# Designing a Minibinder Against Thioredoxin: Changes at the Interface, Step by Step

The target is thioredoxin from Rhodoferax. Target sequence: MPQAIKSIVNSPSLWVACLCADWCGSCRDYQERFEQVGRSFPGAEFVWIDIEDQADLVDPIEVDNFPTLLVLVDQQVRFFGSITPQTETLQRLVQAQLESTAPSTPANPALTALAQRLLAQQA

The starting binder is an 87-residue minibinder. Starting sequence: PRLRIVFESMELYRAARKFRRDLRRFIRSVDVDELRVDLRVSAEDGYYYFDVIARLGGRERSLYIESRGDFERVYRRIRRFVERFLQ

Structure prediction before any mutation:
Amino acid sequence: MPQAIKSIVNSPSLWVACLCADWCGSCRDYQERFEQVGRSFPGAEFVWIDIEDQADLVDPIEVDNFPTLLVLVDQQVRFFGSITPQTETLQRLVQAQLESTAPSTPANPALTALAQRLLAQQA
Amino acid sequence: PRLRIVFESMELYRAARKFRRDLRRFIRSVDVDELRVDLRVSAEDGYYYFDVIARLGGRERSLYIESRGDFERVYRRIRRFVERFLQ
Repeated sequence: MPQAIKSIVNSPSLWVACLCADWCGSCRDYQERFEQVGRSFPGAEFVWIDIEDQADLVDPIEVDNFPTLLVLVDQQVRFFGSITPQTETLQRLVQAQLESTAPSTPANPALTALAQRLLAQQA
Repeated sequence: PRLRIVFESMELYRAARKFRRDLRRFIRSVDVDELRVDLRVSAEDGYYYFDVIARLGGRERSLYIESRGDFERVYRRIRRFVERFLQ
């Protein structure tokens, strides 16, 4: 069996990445809530990304607000933007992406490249 | 190379957007894998303070800058500091 087919079968279709910075107090406070929500969606990959630790992953995307989410469905960007750091906000956003069949984000080569780097790094 | 920047506040982080981008681009262009640059940026009473530490192996050098907001000049000073450190 080709290695690529095996990888696709084992990869989650939904990825939720949170972009934050450790020096930011609200980011440190939010991480536990982010992880708690991730446990409510066990079929999805929830990833915490520190923009200073993983600058090569994130560059050239500029993140001016924390937390900022990147949501992928079937390896495509479905959401990129800041959110309020509430458990309920994240839950509703993730649930809405699971229920949507239409793209919600315009094509953006930089975001597409970020998504590809994220998928490759985590694989 | 590695650049880590610690900001005192979100306001300062946003105000330094061009500075962050220029410095990150410069540091990434340095072909010295073991170079580490740590920067702390703070503000008080209309002044900005930059505490810079460059490390390579067992060597370390520090630079301290006070500025009234000319981030472009601060960037050029940090760039020259790192260039001299690597010589």

All structures here are computer models, and every effect described was worked out by comparing a structure prediction model's scores for the interfaces, not by measurement.

Step 1. Phe7→Ile + Met10→Tyr altered the end of the binder's first strand and the start of its first helix. The modelled interface deteriorated greatly, so the starting design remained the best design so far. Phe7 had packed against the target's Trp23, while Met10 had touched Trp23, Cys24 and Phe66. With both changes in place, the binder could no longer be positioned with confidence, so the new contacts cannot be read. One possible reason is that Ile7 gave up an aromatic ring facing Trp23, but the two changes came together and neither can be singled out.

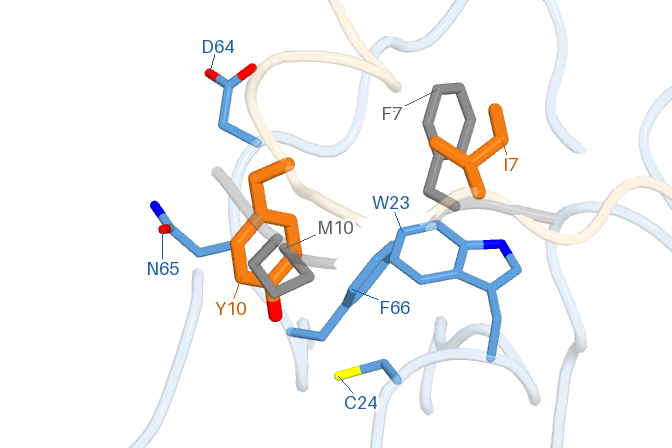
Close-up of Met10→Tyr and Phe7→Ile near target residues Trp23, Cys24, Asp64, Asn65 and Phe66, with the old side chains gray, the new ones orange and the target's residues blue. These views use one predicted model apiece and draw its polar contacts as dashes; the text goes by what most predictions agree on, which may be fewer bonds.

Step 2. Arg14→Gly + Arg28→Gln changed two positions on the binder's first helix. The pair was disfavored by the calculation, and the best design so far was unchanged. Arg14's side chain had hydrogen-bonded to the backbone of the target's Asp64 and to Asn65, and Arg28 had formed salt bridges with Asp56 and Asp59. The variant had no reliable placement on the target. Both changes removed a positive charge from a binder facing several acidic residues, which may explain the loss, though the share of each is unknown.

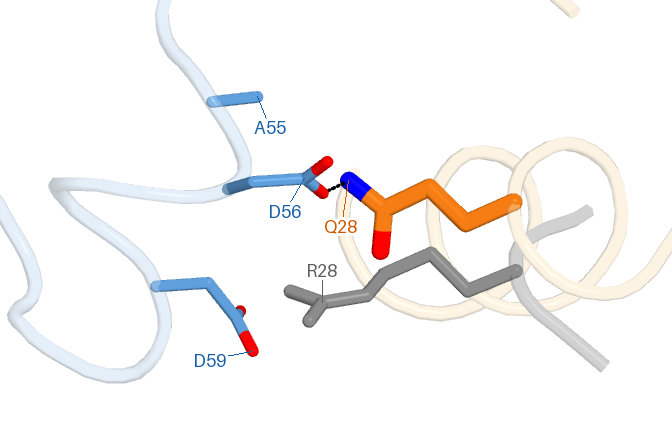
Close-up of Arg28→Gln, with target residues Ala55, Asp56 and Asp59 drawn.

Step 3. Arg17→Leu replaced a charged residue in the first helix with a greasy one. The modelled interface stayed about the same, and the change was not carried forward. Arg17 had formed salt bridges with the target's Glu62 and Asp64; Leu17 made only slight contact with Glu62. Losing two modelled salt bridges at no clear cost suggests that they contributed little overall, perhaps because pulling charged groups out of water offsets much of what they gain.

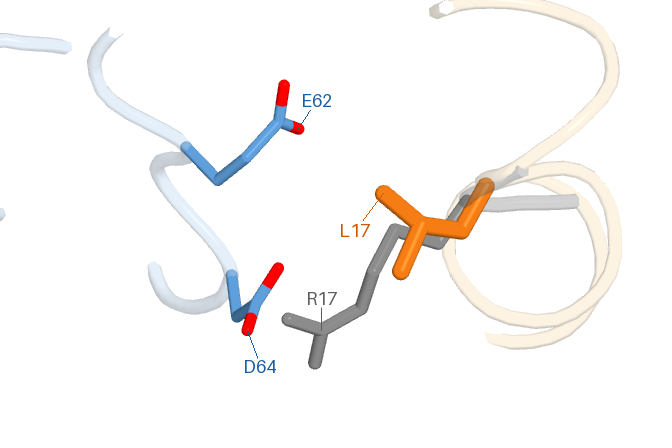
Close-up of Arg17→Leu, with target residues Glu62 and Asp64 drawn.

Step 4. Arg21→Glu reversed the charge at another position on the first helix. The modelled interface deteriorated, and Arg21 was retained. Arg21 had made a salt bridge with the target's Glu62. In the variant, Glu21 sat near that same residue, placing two negative charges close together. Repulsion between them is the likely reason for the decline.

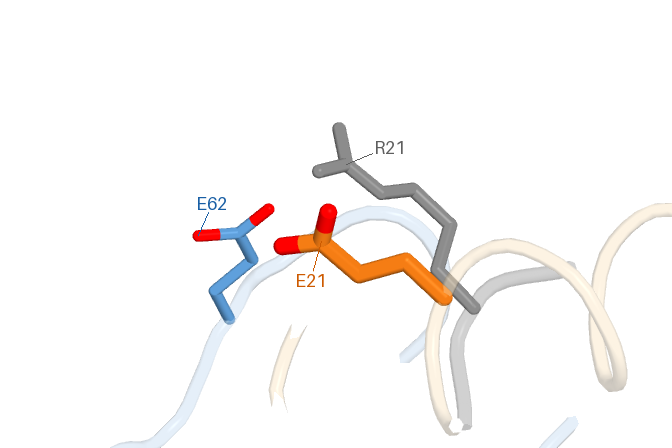
Close-up of Arg21→Glu, with target residue Glu62 drawn.

Step 5. Leu3→Arg + Ile5→Arg put two positive charges into the binder's first strand. The calculation strongly disfavored the combination, and the best design so far stood. Leu3 had made only marginal contact with the target's Glu52, while Ile5 had hydrogen-bonded to Glu52 through its own backbone. No trustworthy arrangement of the variant emerged. Nearby acid might seem to invite arginine, but two long, charged side chains may have suited this strand poorly. The test does not show which of them did the harm.

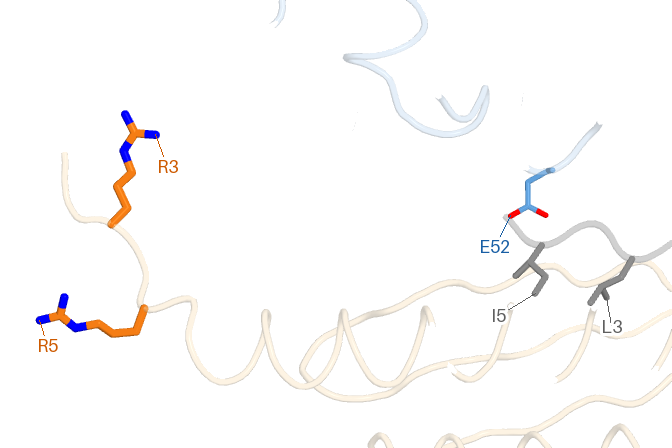
Close-up of Ile5→Arg and Leu3→Arg, the variant laid onto the earlier design's pose, with target residue Glu52 drawn.

Step 6. Tyr13→Gln replaced an aromatic residue in the first helix with a polar, non-aromatic one. The modelled interface became far worse, and Tyr13 stayed. Its ring had packed against the target's Trp23, Ile51 and Phe66, and its side chain had hydrogen-bonded to the backbone of Val63. With Gln13, the model lost confidence in how the binder docked. Glutamine can still hydrogen-bond but has no ring to offer this largely hydrophobic group, which probably accounts for the result.

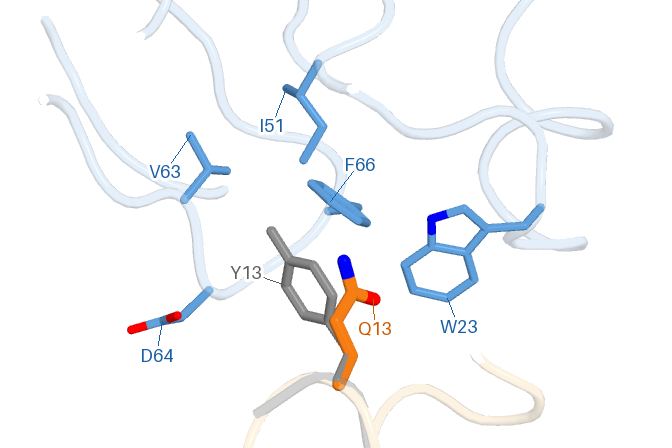
Close-up of Tyr13→Gln, the variant laid onto the earlier design's pose, with target residues Trp23, Ile51, Val63, Asp64 and Phe66 drawn.

Step 7. Ile5→Val + Val6→Ser made two neighboring side chains in the first strand smaller. The modelled interface improved, and both changes were carried into a new best design so far. Residue 5 kept its backbone hydrogen bond to the target's Glu52, and Ser6 still packed against Trp23, as Val6 had. Elsewhere, the binder's Arg20 gained a salt bridge with Glu52. The smaller side chains may have let the strand settle more comfortably, but this pair does not reveal whether Val5, Ser6 or both brought the gain.

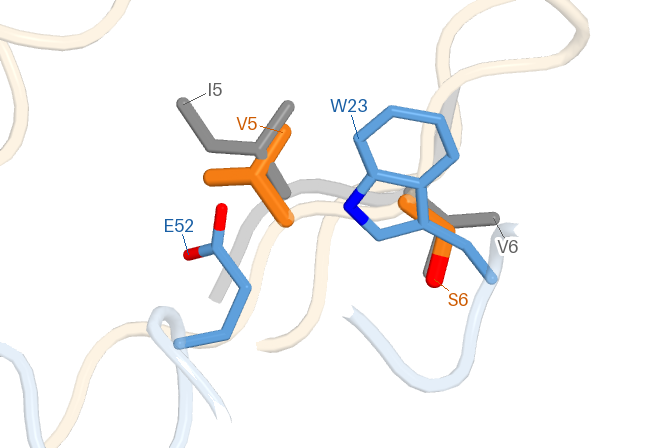
Close-up of Ile5→Val and Val6→Ser, with target residues Trp23 and Glu52 drawn.

Step 8. Tyr13→Phe removed only the hydroxyl group from the aromatic residue at position 13. The calculation neither favored nor disfavored it to any clear degree, so Tyr13 remained. Phe13 still packed against the target's Trp23, Ile51 and Phe66, but the hydrogen bond to the backbone of Val63 disappeared, as did the binder's Arg20 salt bridge with Glu52. The likely lesson is that the ring mattered more than the hydroxyl.

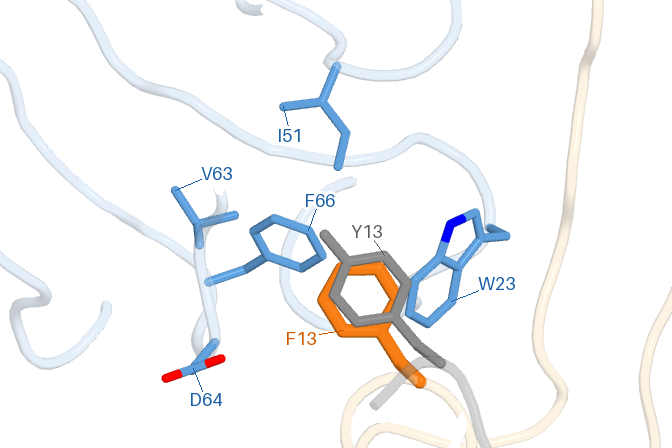
Close-up of Tyr13→Phe, with target residues Trp23, Ile51, Val63, Asp64 and Phe66 drawn.

Step 9. Arg14→Asn shortened a first-helix side chain and removed its charge. The modelled interface deteriorated, and Arg14 was kept. Asn14 retained the hydrogen bond to the backbone of the target's Asp64 and packed against that residue, but the bond to Asn65 was gone. Arg20 also lost its salt bridge with Glu52. Asparagine's shorter reach and lack of positive charge beside Asp64 plausibly made it a weaker partner here.

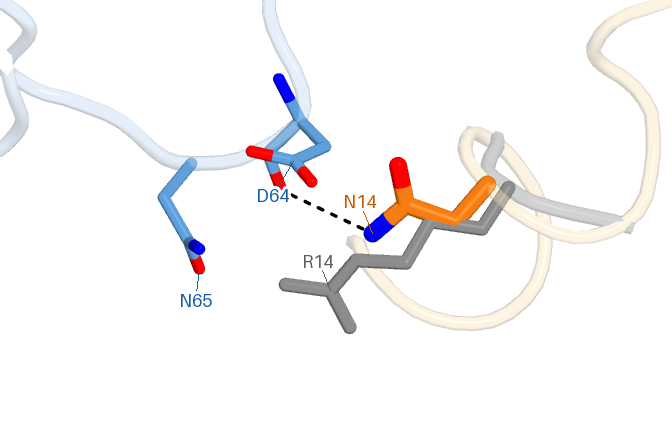
Close-up of Arg14→Asn, with target residues Asp64 and Asn65 drawn.

Step 10. Arg20→Ile swapped a charged first-helix residue for a hydrophobic one. This was strongly disfavored by the calculation, and Arg20 remained. Its side chain had hydrogen-bonded to the backbone of the target's Ile51 and formed a salt bridge with Glu52. Ile20 held no lasting contact with the target, and the binder's Val5 lost its backbone hydrogen bond to Glu52. Met10 did gain packing against Asn65. Isoleucine can supply neither charge nor a side-chain hydrogen bond, a probable reason for the large loss.

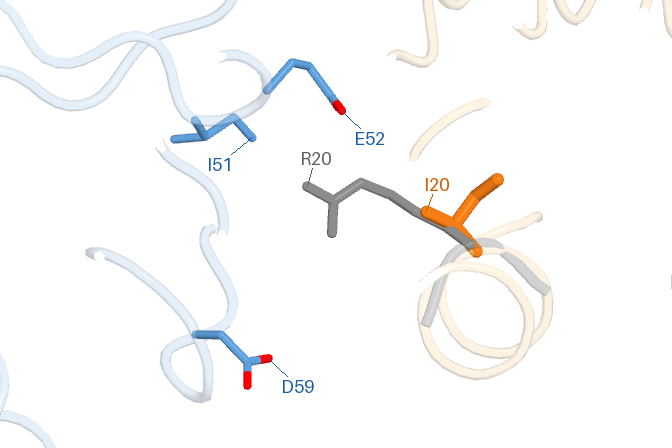
Close-up of Arg20→Ile, with target residues Ile51, Glu52 and Asp59 drawn.

Step 11. Arg20→Tyr tested a large aromatic residue at the same position. The modelled interface again deteriorated greatly, leaving the best design so far as it was. Tyr20 was not idle: it hydrogen-bonded to the backbone of the target's Trp23 and packed against Trp23 and Glu52. Yet the whole binder shifted. Arg4 lost its salt bridge with Asp53 and came near the binder's own Arg28, while Val5 lost its backbone bond to Glu52. Tyr13 exchanged its bond to the backbone of Val63 for contacts with Glu52. The bulky, uncharged ring probably could not stand in for arginine without disturbing its surroundings.

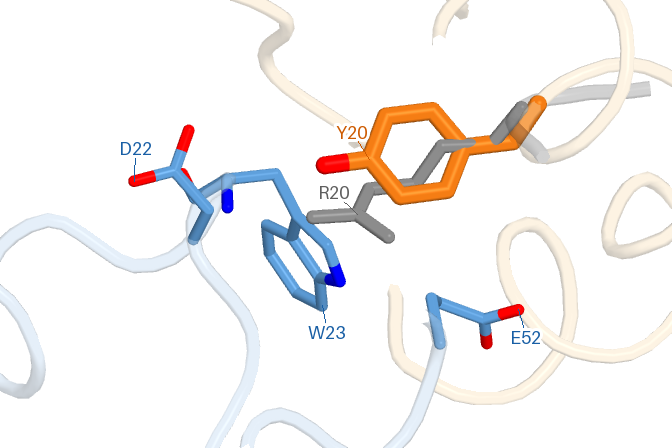
Close-up of Arg20→Tyr, the old binder laid onto the new pose, with target residues Asp22, Trp23 and Glu52 drawn.

Step 12. Arg17→Leu + Leu56→Val combined a first-helix change with one in the binder's third strand. The modelled interface improved, and both changes entered the new best design so far. Arg17's salt bridges with the target's Glu62 and Asp64 gave way to light contact between Leu17 and Glu62, Val63 and Asp64. Residue 56 had no lasting target contact before or after. Tyr13 gained packing against Asp64, and Arg24 moved from a salt bridge with Glu52 to bridges with Asp56 and Asp59. Leucine avoids the cost of burying a charge, which may have helped, but the gain cannot be assigned to either change.

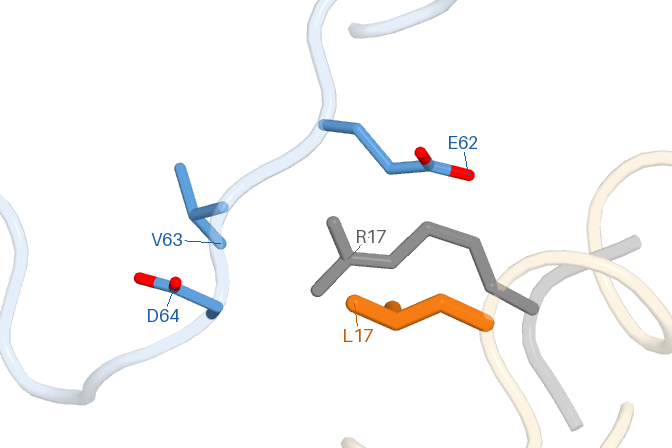
Close-up of Arg17→Leu, with target residues Glu62, Val63 and Asp64 drawn.

Step 13. Pro1→His + Phe7→Met altered the binder's first residue and its first strand. The modelled interface became much worse, and neither change was kept. Pro1 had packed against the target's Asp53, and Phe7 against Trp23. The variant's position on the target was too uncertain to interpret. Methionine is hydrophobic but not aromatic, so the lost ring facing Trp23 is a reasonable suspect, although His1 may have contributed too.

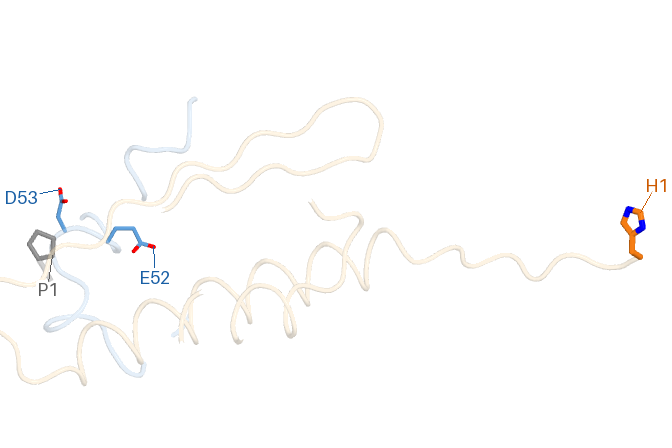
Close-up of Pro1→His, the variant laid onto the earlier design's pose, with target residues Glu52 and Asp53 drawn.

Step 14. Tyr13→Gln + Arg24→His changed two positions on the first helix. The calculation disfavored the pair by a wide margin, and the best design so far held. Tyr13 had packed against the target's Trp23, Ile51, Val63, Asp64 and Phe66, with a hydrogen bond to the backbone of Val63. Arg24 had packed against Ala55 and Asp59 and bridged Asp56 and Asp59. Confidence in the docked position was lost. Missing aromatic packing is a likely contributor, since Gln13 alone had also fared far worse in an earlier background; what His24 added is unknown.

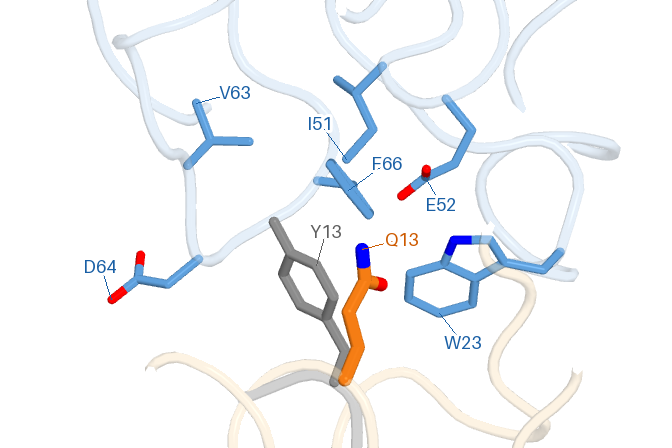
Close-up of Tyr13→Gln, the variant laid onto the earlier design's pose, with target residues Trp23, Ile51, Glu52, Val63, Asp64 and Phe66 drawn.

Step 15. Arg4→Lys exchanged one positively charged residue for another in the first strand. There was no clear shift in the modelled interface, and Arg4 was retained. Arg4 had formed a salt bridge with the target's Asp53, whereas Lys4 made only faint contact with it. Val5 also lost its backbone hydrogen bond to Glu52, and Tyr13 its packing against Asp64. Keeping a positive charge near the acidic residues may have cushioned these losses.

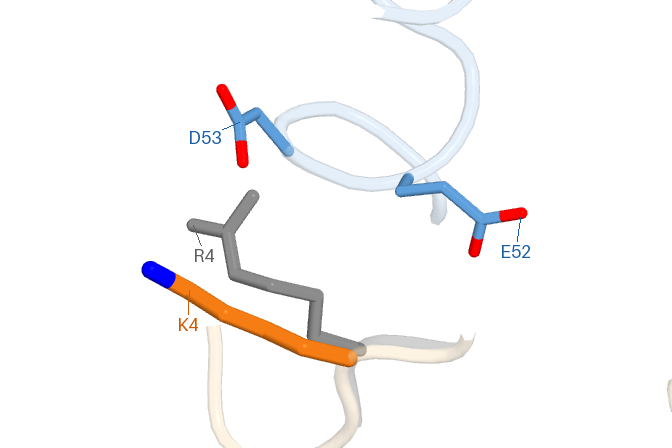
Close-up of Arg4→Lys, with target residues Glu52 and Asp53 drawn.

Step 16. Ser9→Trp + Arg14→Thr enlarged a loop residue and shortened a helix residue. The modelled interface deteriorated greatly, and both original residues stayed. Ser9 had only grazed the target's Trp23, while Arg14 had hydrogen-bonded to the backbone of Asp64 and to Asn65. No dependable placement was found for the variant. Threonine lacks arginine's reach and charge, and tryptophan may be too bulky for the loop; the contacts cannot separate these possibilities.

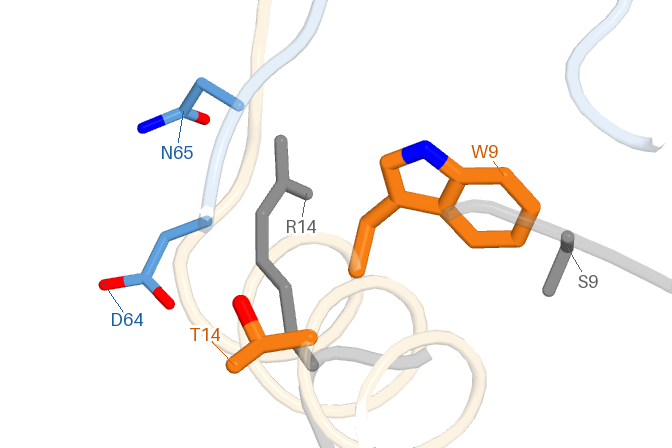
Close-up of Arg14→Thr and Ser9→Trp, with target residues Asp64 and Asn65 drawn.

Step 17. Val5→Ile restored the original residue at position 5 while leaving Ser6 in place. It was disfavored by the calculation, so Val5 remained. The backbone hydrogen bond to the target's Glu52 survived. Arg20, however, lost its hydrogen bond to the backbone of Ile51 and its salt bridge with Glu52, gaining one with Glu62 instead, and Tyr13 no longer packed against Asp64. The extra bulk of isoleucine may have nudged the neighboring helix away from its preferred contacts.

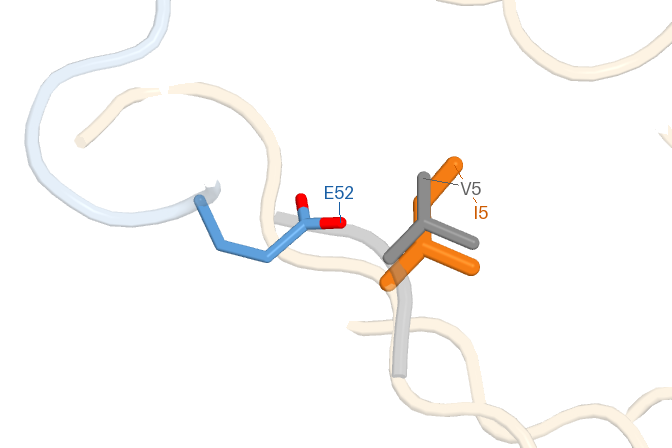
Close-up of Val5→Ile, with target residue Glu52 drawn.

Step 18. Pro1→Tyr + Ser9→Asp changed the first residue and the loop before the first helix. The modelled interface was far poorer, and the best design so far was untouched. Pro1 had packed against the target's Asp53, and Ser9 had lightly contacted Trp23. The variant could not be docked with confidence. Asp9 added a negative charge to a binder facing an acidic surface, which may have hurt, but Tyr1 could equally be responsible.

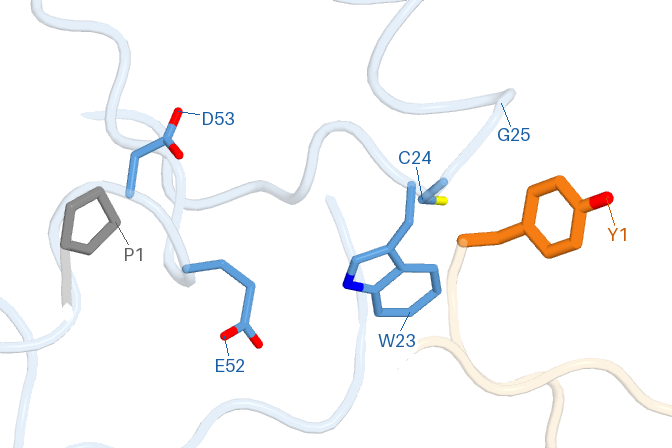
Close-up of Pro1→Tyr, the variant laid onto the earlier design's pose, with target residues Trp23, Cys24, Gly25, Glu52 and Asp53 drawn.

Step 19. Tyr13→Phe again removed the hydroxyl at position 13, now in a design carrying Leu17 and Val56. The modelled interface improved, and Phe13 was carried into the new best design so far. Phe13 kept its packing against the target's Trp23, Ile51, Asp64 and Phe66, but lost contact with Val63, including the hydrogen bond to its backbone. Arg24 lost its packing against Ala55 and its salt bridge with Asp56. The contacts alone do not explain a gain. Perhaps the ring sits more easily here without a polar group to bury.

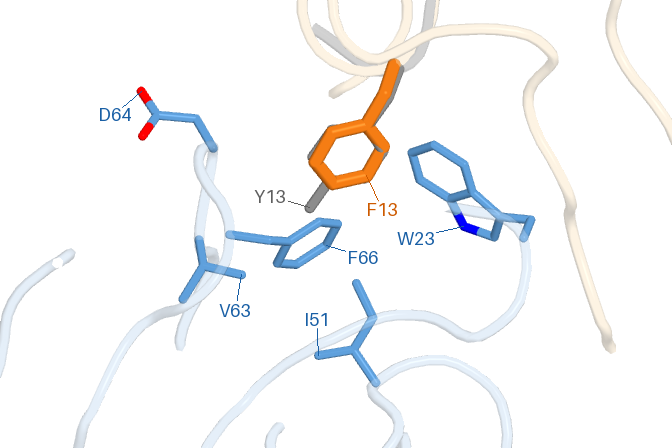
Close-up of Tyr13→Phe, with target residues Trp23, Ile51, Val63, Asp64 and Phe66 drawn.

The design from step 19 was the overall best, and its modelled interface was far better than the starting one. It carries Ile5→Val, Val6→Ser, Tyr13→Phe, Arg17→Leu and Leu56→Val. Final sequence: PRLRVSFESMELFRAALKFRRDLRRFIRSVDVDELRVDLRVSAEDGYYYFDVIARVGGRERSLYIESRGDFERVYRRIRRFVERFLQ

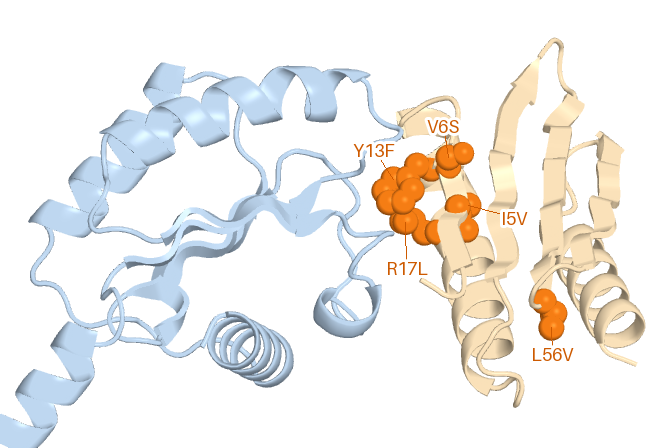
The whole final complex, with the target pale blue, the binder pale orange and the side chains that differ from the start shown as orange spheres.

What does this target want from a binder? The predictions favor a hydrophobic, partly aromatic center surrounded by well-placed positive charge. At the center, position 13 needs an aromatic ring: phenylalanine matched or surpassed tyrosine, depending on the background, while glutamine did badly even alone. Phe7 and Met10 also meet the target's Trp23, and keeping them looks prudent, though their replacements were tested only in combinations. In the strand, position 5 favors valine over isoleucine; Ser6 is compatible with the best design, but its own effect was never isolated.

Around that center, the target's acidic residues favor arginine at particular positions. Arg20 is the clearest case, since both isoleucine and tyrosine were predicted to be much worse. Arg14 outperformed asparagine, and Arg21 outperformed glutamate. Position 4 accepted either arginine or lysine. Arg24 and Arg28 face the acidic residues near Asp59 and seem worth keeping, but no single change tested them.

Positive charge is not useful everywhere, however. Leu17 cost nothing clear on its own and belonged to a favored pair, despite replacing two modelled salt bridges. The predictions therefore advise against judging a design by its salt bridges alone. They also advise against placing negative charge near Glu62, trading the ring at position 13 for a polar chain, or replacing Arg20 with an uncharged residue. Changes at Pro1 and Ser9 call for caution, although their poor results always came with a second change.